Interviewer: How does an antibody grip a helical surface where positive charges and polar groups lie among prolines and aromatic rings? That is the problem posed by an HTH arsR-type domain-containing protein from the FCB group.

The target sequence is MRSVEEQCRILKAIGHPYRMEIILGLKKDGCSVTAIQKKLGIPQPTISHHLMVLKNLGILRNRRVGKKICYCVEMEEIKEILKLLAGD

The starting antibody Fv is VH: QVQLQQPGAELVKPGASVKLSCKASGYSFYFLETNWVKQRPGQGLEWIGNILDDEFYPHYNEKFKNKATLTVDTSSSTAYMQLSSLTSDDSAVYYCANQERQVLYWGQGTLVTVSA VL: DIVMTQAAPSVPVTPGESVSISCRSSKSLVDSSGLTFLYWFLQRPGQSPQLLIYRASNRFSGVPDRFSGSGSGTAFTLRISRVEAEDVGVYYCLQMSTHIRTFGAGTKLELK

Modelled complex:
Amino acid sequence: MRSVEEQCRILKAIGHPYRMEIILGLKKDGCSVTAIQKKLGIPQPTISHHLMVLKNLGILRNRRVGKKICYCVEMEEIKEILKLLAGD
Amino acid sequence: QVQLQQPGAELVKPGASVKLSCKASGYSFYFLETNWVKQRPGQGLEWIGNILDDEFYPHYNEKFKNKATLTVDTSSSTAYMQLSSLTSDDSAVYYCANQERQVLYWGQGTLVTVSA
Amino acid sequence: DIVMTQAAPSVPVTPGESVSISCRSSKSLVDSSGLTFLYWFLQRPGQSPQLLIYRASNRFSGVPDRFSGSGSGTAFTLRISRVEAEDVGVYYCLQMSTHIRTFGAGTKLELK
């Protein structure tokens, strides 16, 4: 069970609009952040920062698939929160 | 739309420090990346650095990393830049500019005058 | 750091003329997404800068269509057709493709 402090860090991280759009885009498209970056209109250093925040909290995981790096939403609690927010 | 409020002027003595503020209103602060820009009279624009609102890890132009300190107070939607060890070379207008996605919104600037 | 060069420090112009302002970068500004983070601003006398063009060629809302941006990679142009007196000021390019952002030195548009 996560501490209250850990819970707050996770909720603060997903409360950022760019990070929420990243999470939603990865849930829909699966692997690559390029389309998400284009939609947000932000430079590579900026999206790399947000990906690092999400990865370091365990919300995302990356892995090599062939020659490219894929990101996916790993934390099941986040998936459930998104279902509740969408009314699913 | 974003509105940025900066104090109009600061008069300071050589060797002192000053903390400049940039208060954002009219939108959620979560979309803010605050950039700071220096302009000496009759000179061009120099990028000082930026700070994201939730990480407190600024990036600095190397020229300014020992001059400027960037911070954010998310509860008041205010970004700050502290300038230290002021000299006459620091006399300039200092702008904040907030990035929301692809757009950069500018404050009106603070005129800092360093005078004995 | 990426150096941004605006070779002309000033450009004299007669109202009604068309002018072009150049900006070159020391490295390509196209990032891995294919986007080019090159911006154009106008600073009128006594005012803060205002956005004209974002991502090399996109006109910001409310900017007259006589302003257009073009270019890619390392070479960029701001074109102003039918210059008006209100267009007087200093034009800056800015790159935002890297952590360290950099301005060009500016090009002053002056009436003859």
């Amino acid at each position: 069970m996560r501490s209250v402090e850990e819970q707050c860090r996770i909720l603060k991280a997903i409360g950022h609009p760019y990070r929420m759009e990243i999470i939603l885009g990865l849930k829909k498209d699966g692997c690559s952040v390029t389309a998400i970056q284009k939609k947000l209109g932000i430079p590579q250093p900026t999206i790399s920062h947000h990906l690092m925040v999400l990865k370091n909290l365990g919300i995302l995981r990356n892995r090599r698939v062939g020659k490219k790096i894929c990101y996916c939403v790993e934390m099941e609690e986040i998936k459930e929160i998104l279902k509740l927010l969408a009314g699913d | 739309q974003v509105q940025l409020q900066q104090p109009g002027a600061e008069l300071v003595k050589p060797g002192a420090s000053v903390k400049l503020s940039c208060k954002a209103s009219g939108y959620s602060f979560y979309f803010l990346e605050t950039n700071w820009v220096k302009q000496r009279p009759g000179q061009g624009l120099e990028w000082i650095g930026n700070i994201l609102d939730d990480e407190f890890y600024p990036h600095y132009n190397e020229k300014f990393k020992n001059k400027a300190t960037l911070t954010v107070d998310t509860s008041s939607s205010t970004a700050y830049m502290q300038l230290s060890s002021l000299t006459s070379d620091d006399s300039a207008v200092y702008y904040c500019a907030n990035q929301e996605r692809q757009v950069l919104y500018w404050g009106q600037g603070t005129l800092v005058t360093v005078s004995a | 750091d990426i150096v941004m060069t605006q070779a002309a420090p000033s450009v004299p112009v007669t109202p009604g003329e068309s002018v072009s302002i150049s900006c070159r970068s020391s490295k390509s500004l196209v990032d891995s997404s294919g986007l080019t983070f090159l911006y154009w601003f106008l600073q009128r006398p006594g005012q803060s800068p205002q956005l004209l063009i974002y991502r090399a060629s996109n006109r910001f809302s409310g900017v007259p269509d006589r302003f257009s941006g073009s270019g890619s990679g390392t070479a960029f142009t701001l074109r102003i057709s039918r210059v008006e007196a209100e267009d007087v000021g200093v034009y800056y390019c800015l790159q935002m493709s890297t952590h360290i952002r950099t301005f060009g030195a500016g090009t002053k548009l002056e009436l003859k």

Designer: Every structure and binding verdict here comes from computation, not experiment. Numbering is sequential along each chain. Antibody residues are marked heavy or light, and all others belong to the target. Each variant is built on the reference, the best design so far, and compared with it.

Interviewer: Take heavy F31M+R101K. Heavy Phe31 has no steady contact, while heavy Arg101 rests on Tyr18, hydrogen-bonds to it through backbone and forms a salt bridge with Glu21. Is this likely to hurt?

Designer: No, predicted binding stays about the same, so the reference stands. The methionine finds no partner. The lysine keeps its hold on Tyr18 but loses Glu21, suggesting that salt bridge is dispensable.

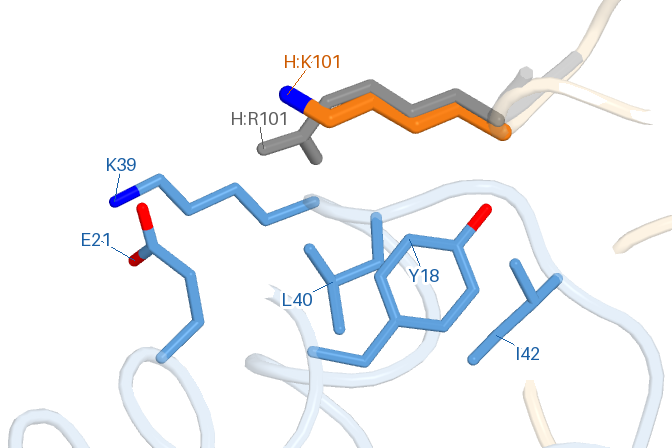
Heavy R101K near Tyr18 and Glu21, with the old side chain gray, the new one orange and target residues blue. In every panel, a dashed line is a polar contact in that particular model; the discussion ignores those that don't recur across predictions.

Interviewer: Consider heavy E55T+R101S with light D31G+S97L. Besides heavy Arg101, this replaces heavy Glu55, against His49 and Val53; light Asp31, hydrogen-bonded to Gln37 and the Gln44 backbone; and light Ser97, grazing Pro45. The effect?

Designer: Negative, and strongly so in the prediction. No reliable bound arrangement emerges. Shortening several contacting side chains may remove too much support.

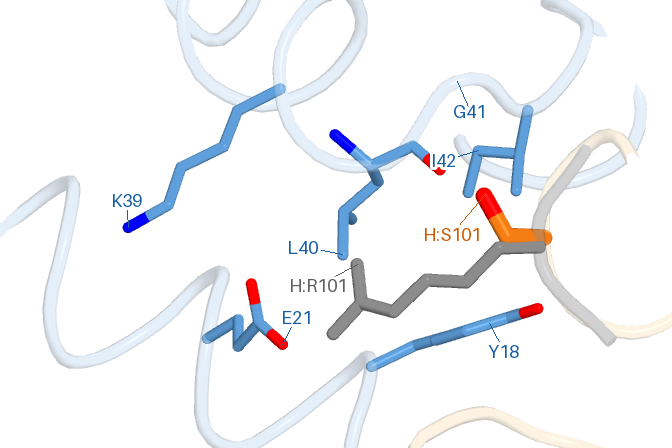
Heavy R101S near Tyr18 and Glu21, laid onto the earlier design's pose.

Interviewer: Assume heavy L52P+E100Y. Heavy Leu52 lies against His49, and heavy Glu100 skims Tyr18. Is binding predicted to drop?

Designer: No, it's predicted to stay level, and neither mutation is kept. The proline still meets His49 and the tyrosine covers Pro17 and Tyr18. But heavy Tyr30 leaves Pro17 and heavy Glu55 leaves Val53, so gains and losses may cancel.

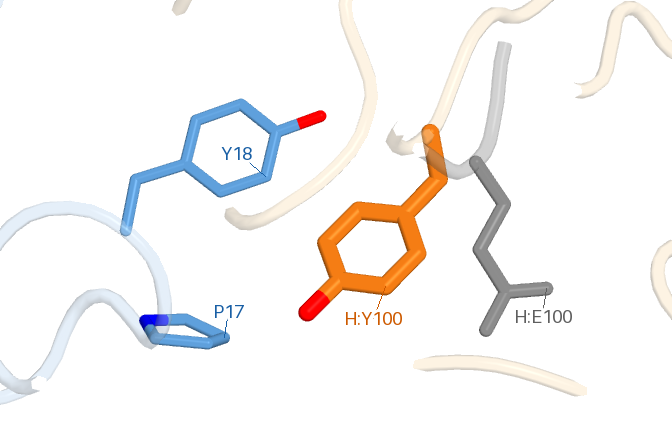
Heavy E100Y beside Pro17 and Tyr18.

Interviewer: What verdict would you give heavy L52Y with light D31E? The leucine touches His49, and the aspartate bonds to Gln37 and Gln44.

Designer: Favourable; predicted binding goes up, and this becomes the reference. Heavy Tyr52 spans Thr46 and His49. Light Glu31 keeps the hydrogen bonds and also reaches Pro43. Heavy Asp54 gains a bond to His49 and heavy Thr74 one to Lys12, although heavy Glu55 loses its contacts. Longer reach plausibly helps, but the mutations share the credit.

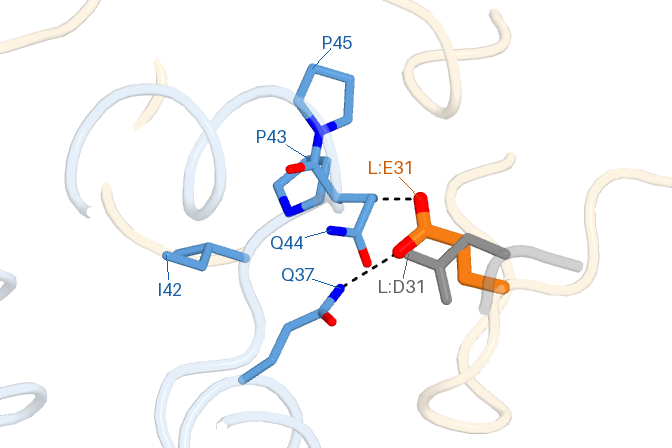
Light D31E among Gln37, Pro43 and Gln44.

Interviewer: Would heavy Y52N+D53Y+R101A with light E31N hurt? That replaces both new residues, along with heavy Arg101 on Tyr18 and heavy Asp53, which pairs with Arg19.

Designer: Yes, it likely hurts badly. The model cannot place the antibody with confidence. Packing and charge change across both chains, obscuring which loss matters.

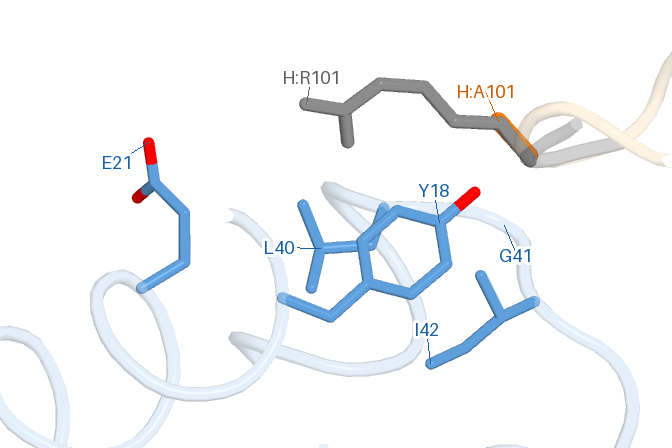
Heavy R101A near Tyr18, Glu21 and Leu40.

Interviewer: What about heavy F31L+D53G with light S33T+S97N? Heavy Asp53 has its Arg19 salt bridge. Heavy Phe31 only brushes His16, light Ser33 brushes Thr34, Gln37 and Lys38, and light Ser97 brushes Pro45.

Designer: Neutral, as modelled, so the reference is unchanged. Heavy Leu31 settles on His16 and Pro17, light Thr33 settles on Gln37 and Lys38, and light Asn97 stays marginal. The salt bridge goes, but heavy Tyr30 leaves Pro17 to bond with Arg19 and the Lys12 backbone, perhaps compensating.

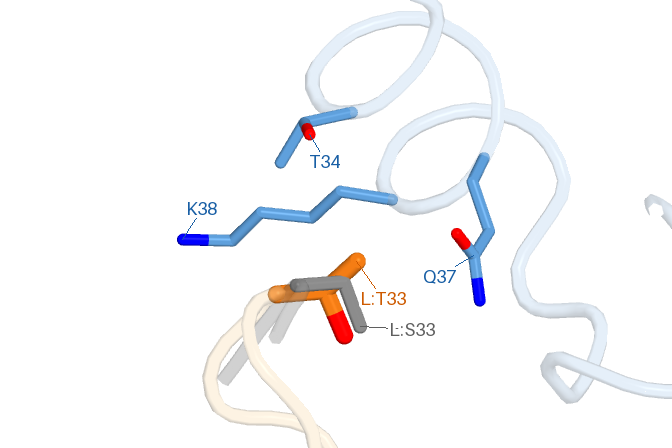
Light S33T beside Thr34, Gln37 and Lys38.

Interviewer: Suppose heavy Y57T+E100Y joins light F37L+T98M. Heavy Tyr57 rests on Met52, and light Phe37 covers Gly41, Ile42 and Pro43. Heavy Glu100 skims Tyr18, and light Thr98 skims Pro45. Does binding fall?

Designer: Yes, it's predicted to fall steeply, with no dependable docking. Heavy E100Y was tolerated in another combination, so I suspect the lost rings, which offer broad nonpolar faces.

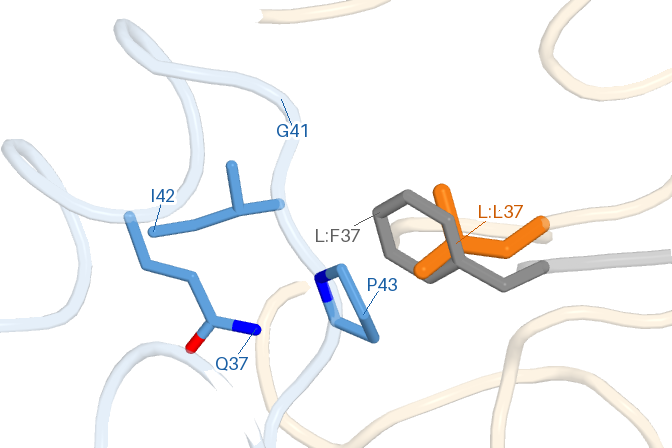
Light F37L beside Gly41, Ile42 and Pro43.

Interviewer: Your verdict on heavy Y30F+Y52A+Y57I with light E31T? Those tyrosines touch Pro17, the Thr46 and His49 pair, and Met52, respectively. The glutamate holds Gln37, Pro43 and Gln44.

Designer: Unfavourable; expected binding goes far down, and the complex is uncertain. Alanine and threonine probably cannot span the same gaps, though no single mutation is isolated.

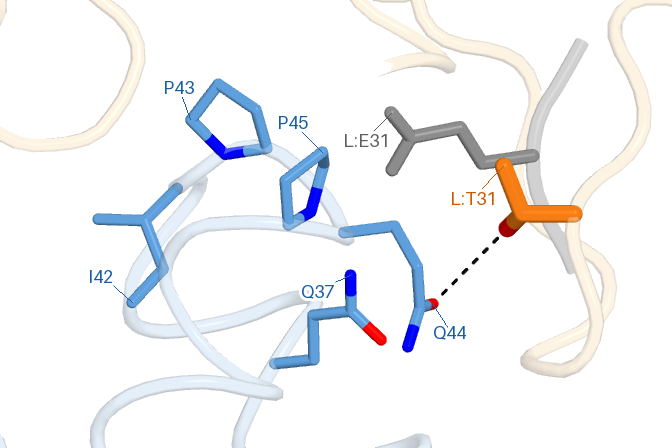
Light E31T near Gln37, Pro43 and Gln44.

Interviewer: Is light E31I+S33R likely to do harm? Light Glu31 bonds to Gln37 and Gln44, while light Ser33 sits loosely by Thr34, Gln37 and Lys38.

Designer: Yes, severe harm is predicted, and no convincing complex forms. Isoleucine's side chain cannot hydrogen-bond, and arginine brings bulk and positive charge near Lys38. Either could be responsible.

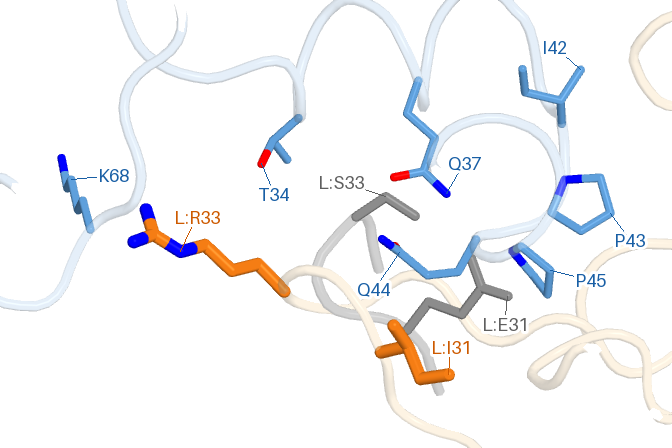
Light E31I+S33R near Thr34, Gln37 and Gln44.

Interviewer: How about heavy E33K+Y57R with light S33R+L35F? Heavy Glu33 hydrogen-bonds to Thr46, heavy Tyr57 meets Met52, light Ser33 lies near Lys38, and light Leu35 leans on it.

Designer: Negative, by a wide predicted margin, with no trustworthy placement. So much added positive charge may suit poorly a site that already carries lysines and arginine.

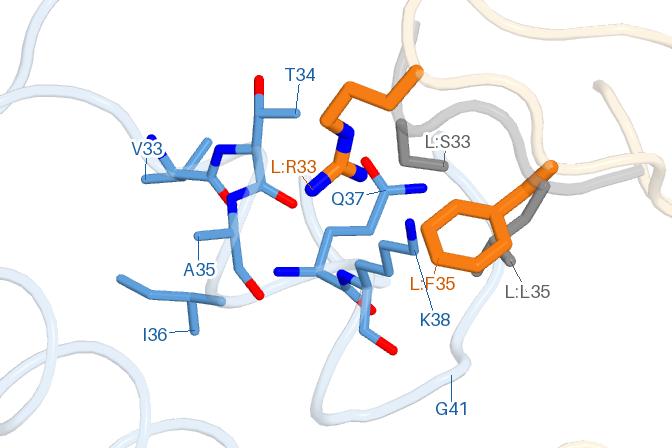
Light S33R+L35F near Gln37 and Lys38, laid onto the earlier design's pose.

Interviewer: Assume heavy Y52W with light L35P. The tyrosine lies across Thr46 and His49, and the leucine against Lys38. Is a drop predicted?

Designer: Yes, a large one, and the model settles on no clear arrangement. Tryptophan may be too bulky there, or proline may distort the light-chain loop.

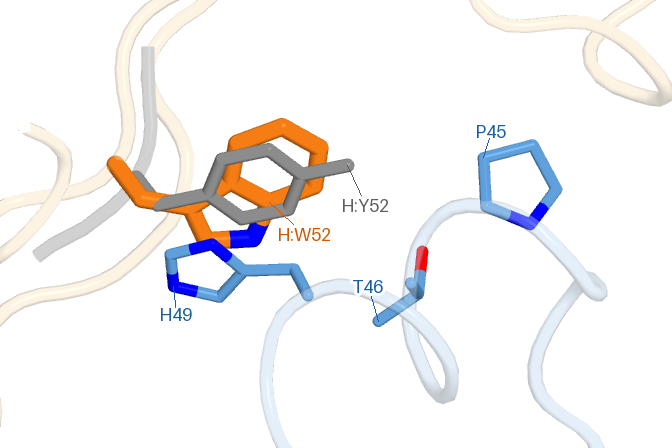
Heavy Y52W beside Pro45, Thr46 and His49.

Interviewer: How would you judge heavy R101Y with light M96L? The arginine engages Tyr18 and Glu21, while the methionine hardly reaches Pro43 and Pro45.

Designer: Favourable; computed binding rises, giving a new reference. Heavy Tyr101 keeps the backbone bond and packs against Leu40 as well as Tyr18. Light Leu96 sits on Pro43. Together, these nonpolar contacts seem to outweigh losing the Glu21 salt bridge and heavy Thr74's bond to Lys12.

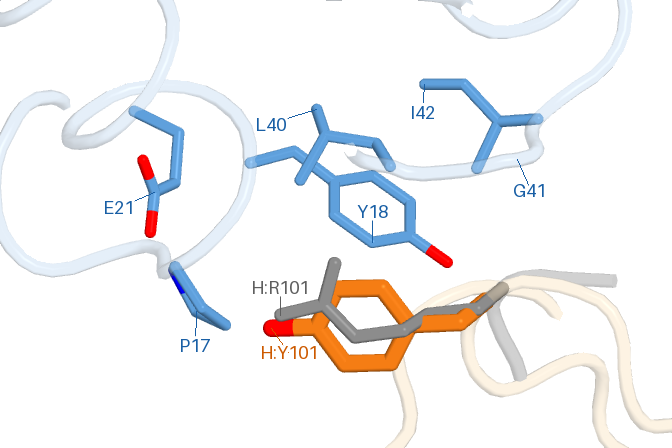
Heavy R101Y among Tyr18, Glu21 and Leu40.

Interviewer: Might heavy Y57V+Q99F with light L96W+S97I hurt? Heavy Tyr57 now touches His49 and Met52 and bonds to Asn56. Light Leu96 meets Pro43, while heavy Gln99 grazes Tyr18 and light Ser97 grazes Pro45.

Designer: Yes, it likely hurts a great deal. Neither new heavy residue holds the target. Light Trp96 stays on Pro43, and light Ile97 remains peripheral. Heavy Leu32 loses Pro17, heavy Tyr52 loses Thr46 and heavy Asp53 loses His16. Heavy Glu55 moves onto His49, Met52 and Val53, apparently without making up for that.

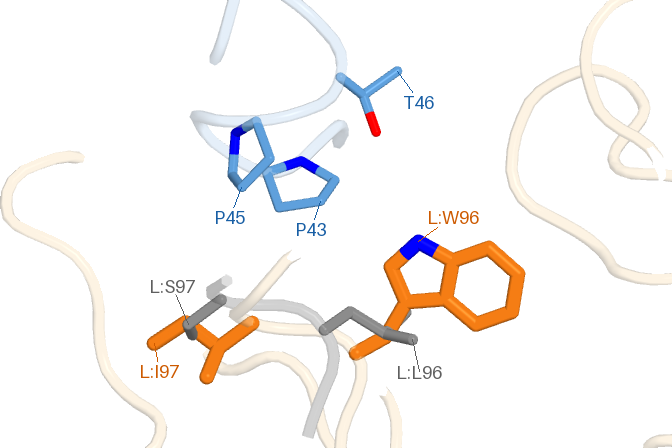
Light L96W+S97I near Pro43, Pro45 and Thr46.

Interviewer: What's the effect of heavy L104F with light I100V? Neither original residue has a steady target contact.

Designer: Neutral in the prediction, and neither is adopted. The replacements also stay clear of the target, which probably explains it.

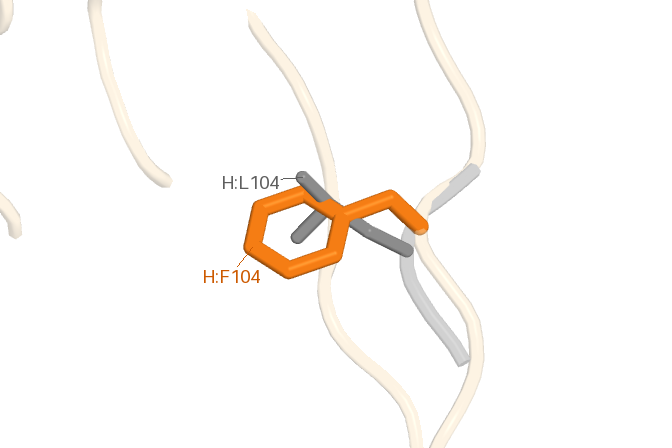
Heavy L104F, with no target residue close enough to draw.

Interviewer: Assume heavy L32Y+Q102H with light S97V+H99A. Heavy Leu32 touches His16, Pro17 and Tyr18, and heavy Gln102 skims Leu40 and Gly41. Light His99 rests on Pro45, which light Ser97 grazes. Does binding drop?

Designer: No, it's predicted to rise, and this becomes the reference. Heavy Tyr32 keeps the leucine's partners, heavy His102 has none, and light Val97 and Ala99 only brush Pro45. The gains lie elsewhere: heavy Phe31 makes a backbone bond to His16, light Leu35 reaches Gly41, and light Arg55 bonds to the Gly41 backbone. The loops may seat better, but the contacts don't reveal which mutation causes that.

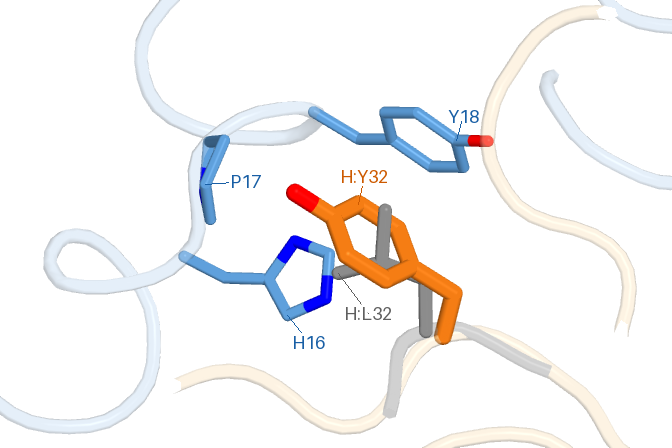
Heavy L32Y beside His16, Pro17 and Tyr18.

Interviewer: What verdict for heavy Y52L+D53N+Y101F with light R55N? Heavy Tyr52 covers Thr46 and His49, heavy Asp53 holds His16 and Arg19, heavy Tyr101 meets Tyr18 and Leu40, and light Arg55 bonds to Gly41.

Designer: Unfavourable; predicted binding goes sharply down. The phenylalanine preserves the tyrosine's contacts, but the leucine misses Thr46 and both asparagines disengage. Heavy Asp54 takes over Arg19 and heavy Phe31 packs on His16 and Pro17, yet heavy Tyr30, heavy Tyr32 and light Leu96 all lose contacts. The damage looks distributed.

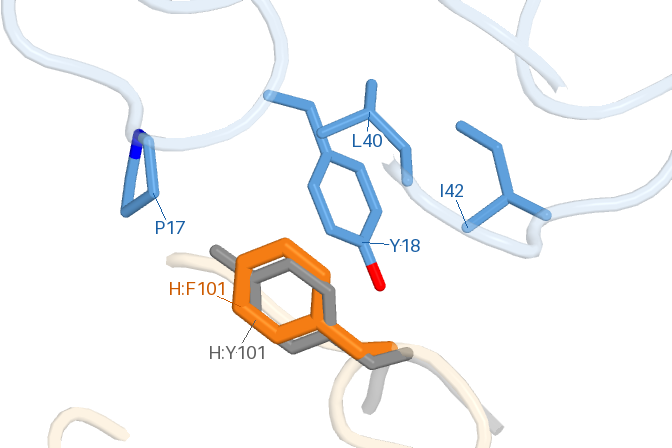
Heavy Y101F near Tyr18 and Leu40.

Interviewer: Is heavy Y101T with light R55Y likely to hurt? The tyrosine lies against Tyr18 and Leu40, and the arginine bonds to the Gly41 backbone.

Designer: Yes, it likely does, so the reference holds. Light Tyr55 retains that bond and adds packing on Gly41. Heavy Thr101 keeps its backbone bond but packs on neither Tyr18 nor Leu40, and light Leu35 loses Lys38. Lost packing is the probable cost.

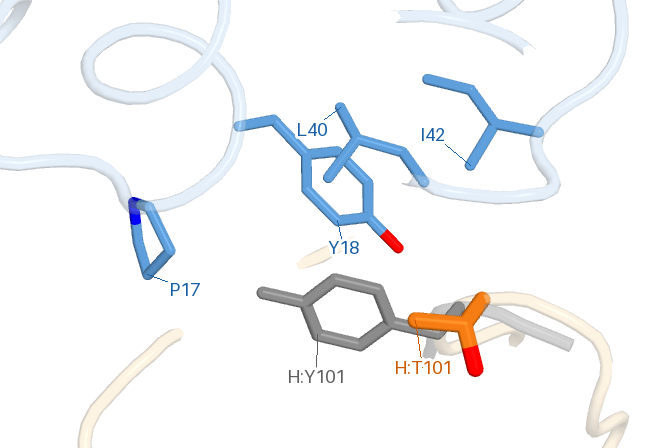
Heavy Y101T near Tyr18 and Leu40.

Interviewer: Which design comes out best overall?

Designer: The one carrying heavy L32Y+L52Y+R101Y+Q102H and light D31E+M96L+S97V+H99A. Its predicted binding is far better than the start's, and its interface is modelled with confidence.

Its sequence is VH: QVQLQQPGAELVKPGASVKLSCKASGYSFYFYETNWVKQRPGQGLEWIGNIYDDEFYPHYNEKFKNKATLTVDTSSSTAYMQLSSLTSDDSAVYYCANQEYHVLYWGQGTLVTVSA VL: DIVMTQAAPSVPVTPGESVSISCRSSKSLVESSGLTFLYWFLQRPGQSPQLLIYRASNRFSGVPDRFSGSGSGTAFTLRISRVEAEDVGVYYCLQLVTAIRTFGAGTKLELK

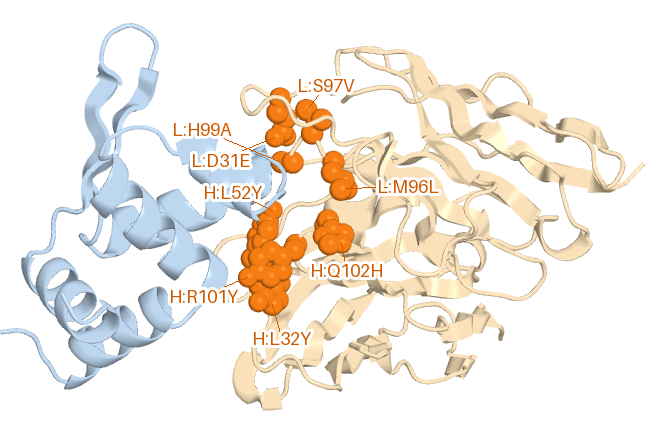
The whole final complex, with the target pale blue, the binder pale orange and side chains that differ from the start as orange spheres.

Interviewer: So what does this target want from a binder?

Designer: The predictions favour broad rings supported by well-placed polar groups. On the heavy chain, that means Tyr30 and Tyr32 around Pro17, Tyr52 across Thr46 and His49, and Tyr101 against Tyr18 and Leu40. Heavy Asp53 and Asp54 suit Arg19 and His49, although the salt bridge can be traded away.

On the light chain, they favour Glu31 bonding to Gln37 and Gln44, a small residue at 33, and nonpolar Leu35, Phe37 and Leu96 along the stretch from Lys38 to Pro43. Light Arg55 and light Arg101 supply hydrogen bonds to the Gly41 backbone and Thr46.

They disfavour a non-acidic residue at light 31, arginine at light 33, small side chains at heavy 101, and replacing heavy Tyr57, even though it is not among the best design's main contacts. All these mutations come in combinations, so each preference remains an inference.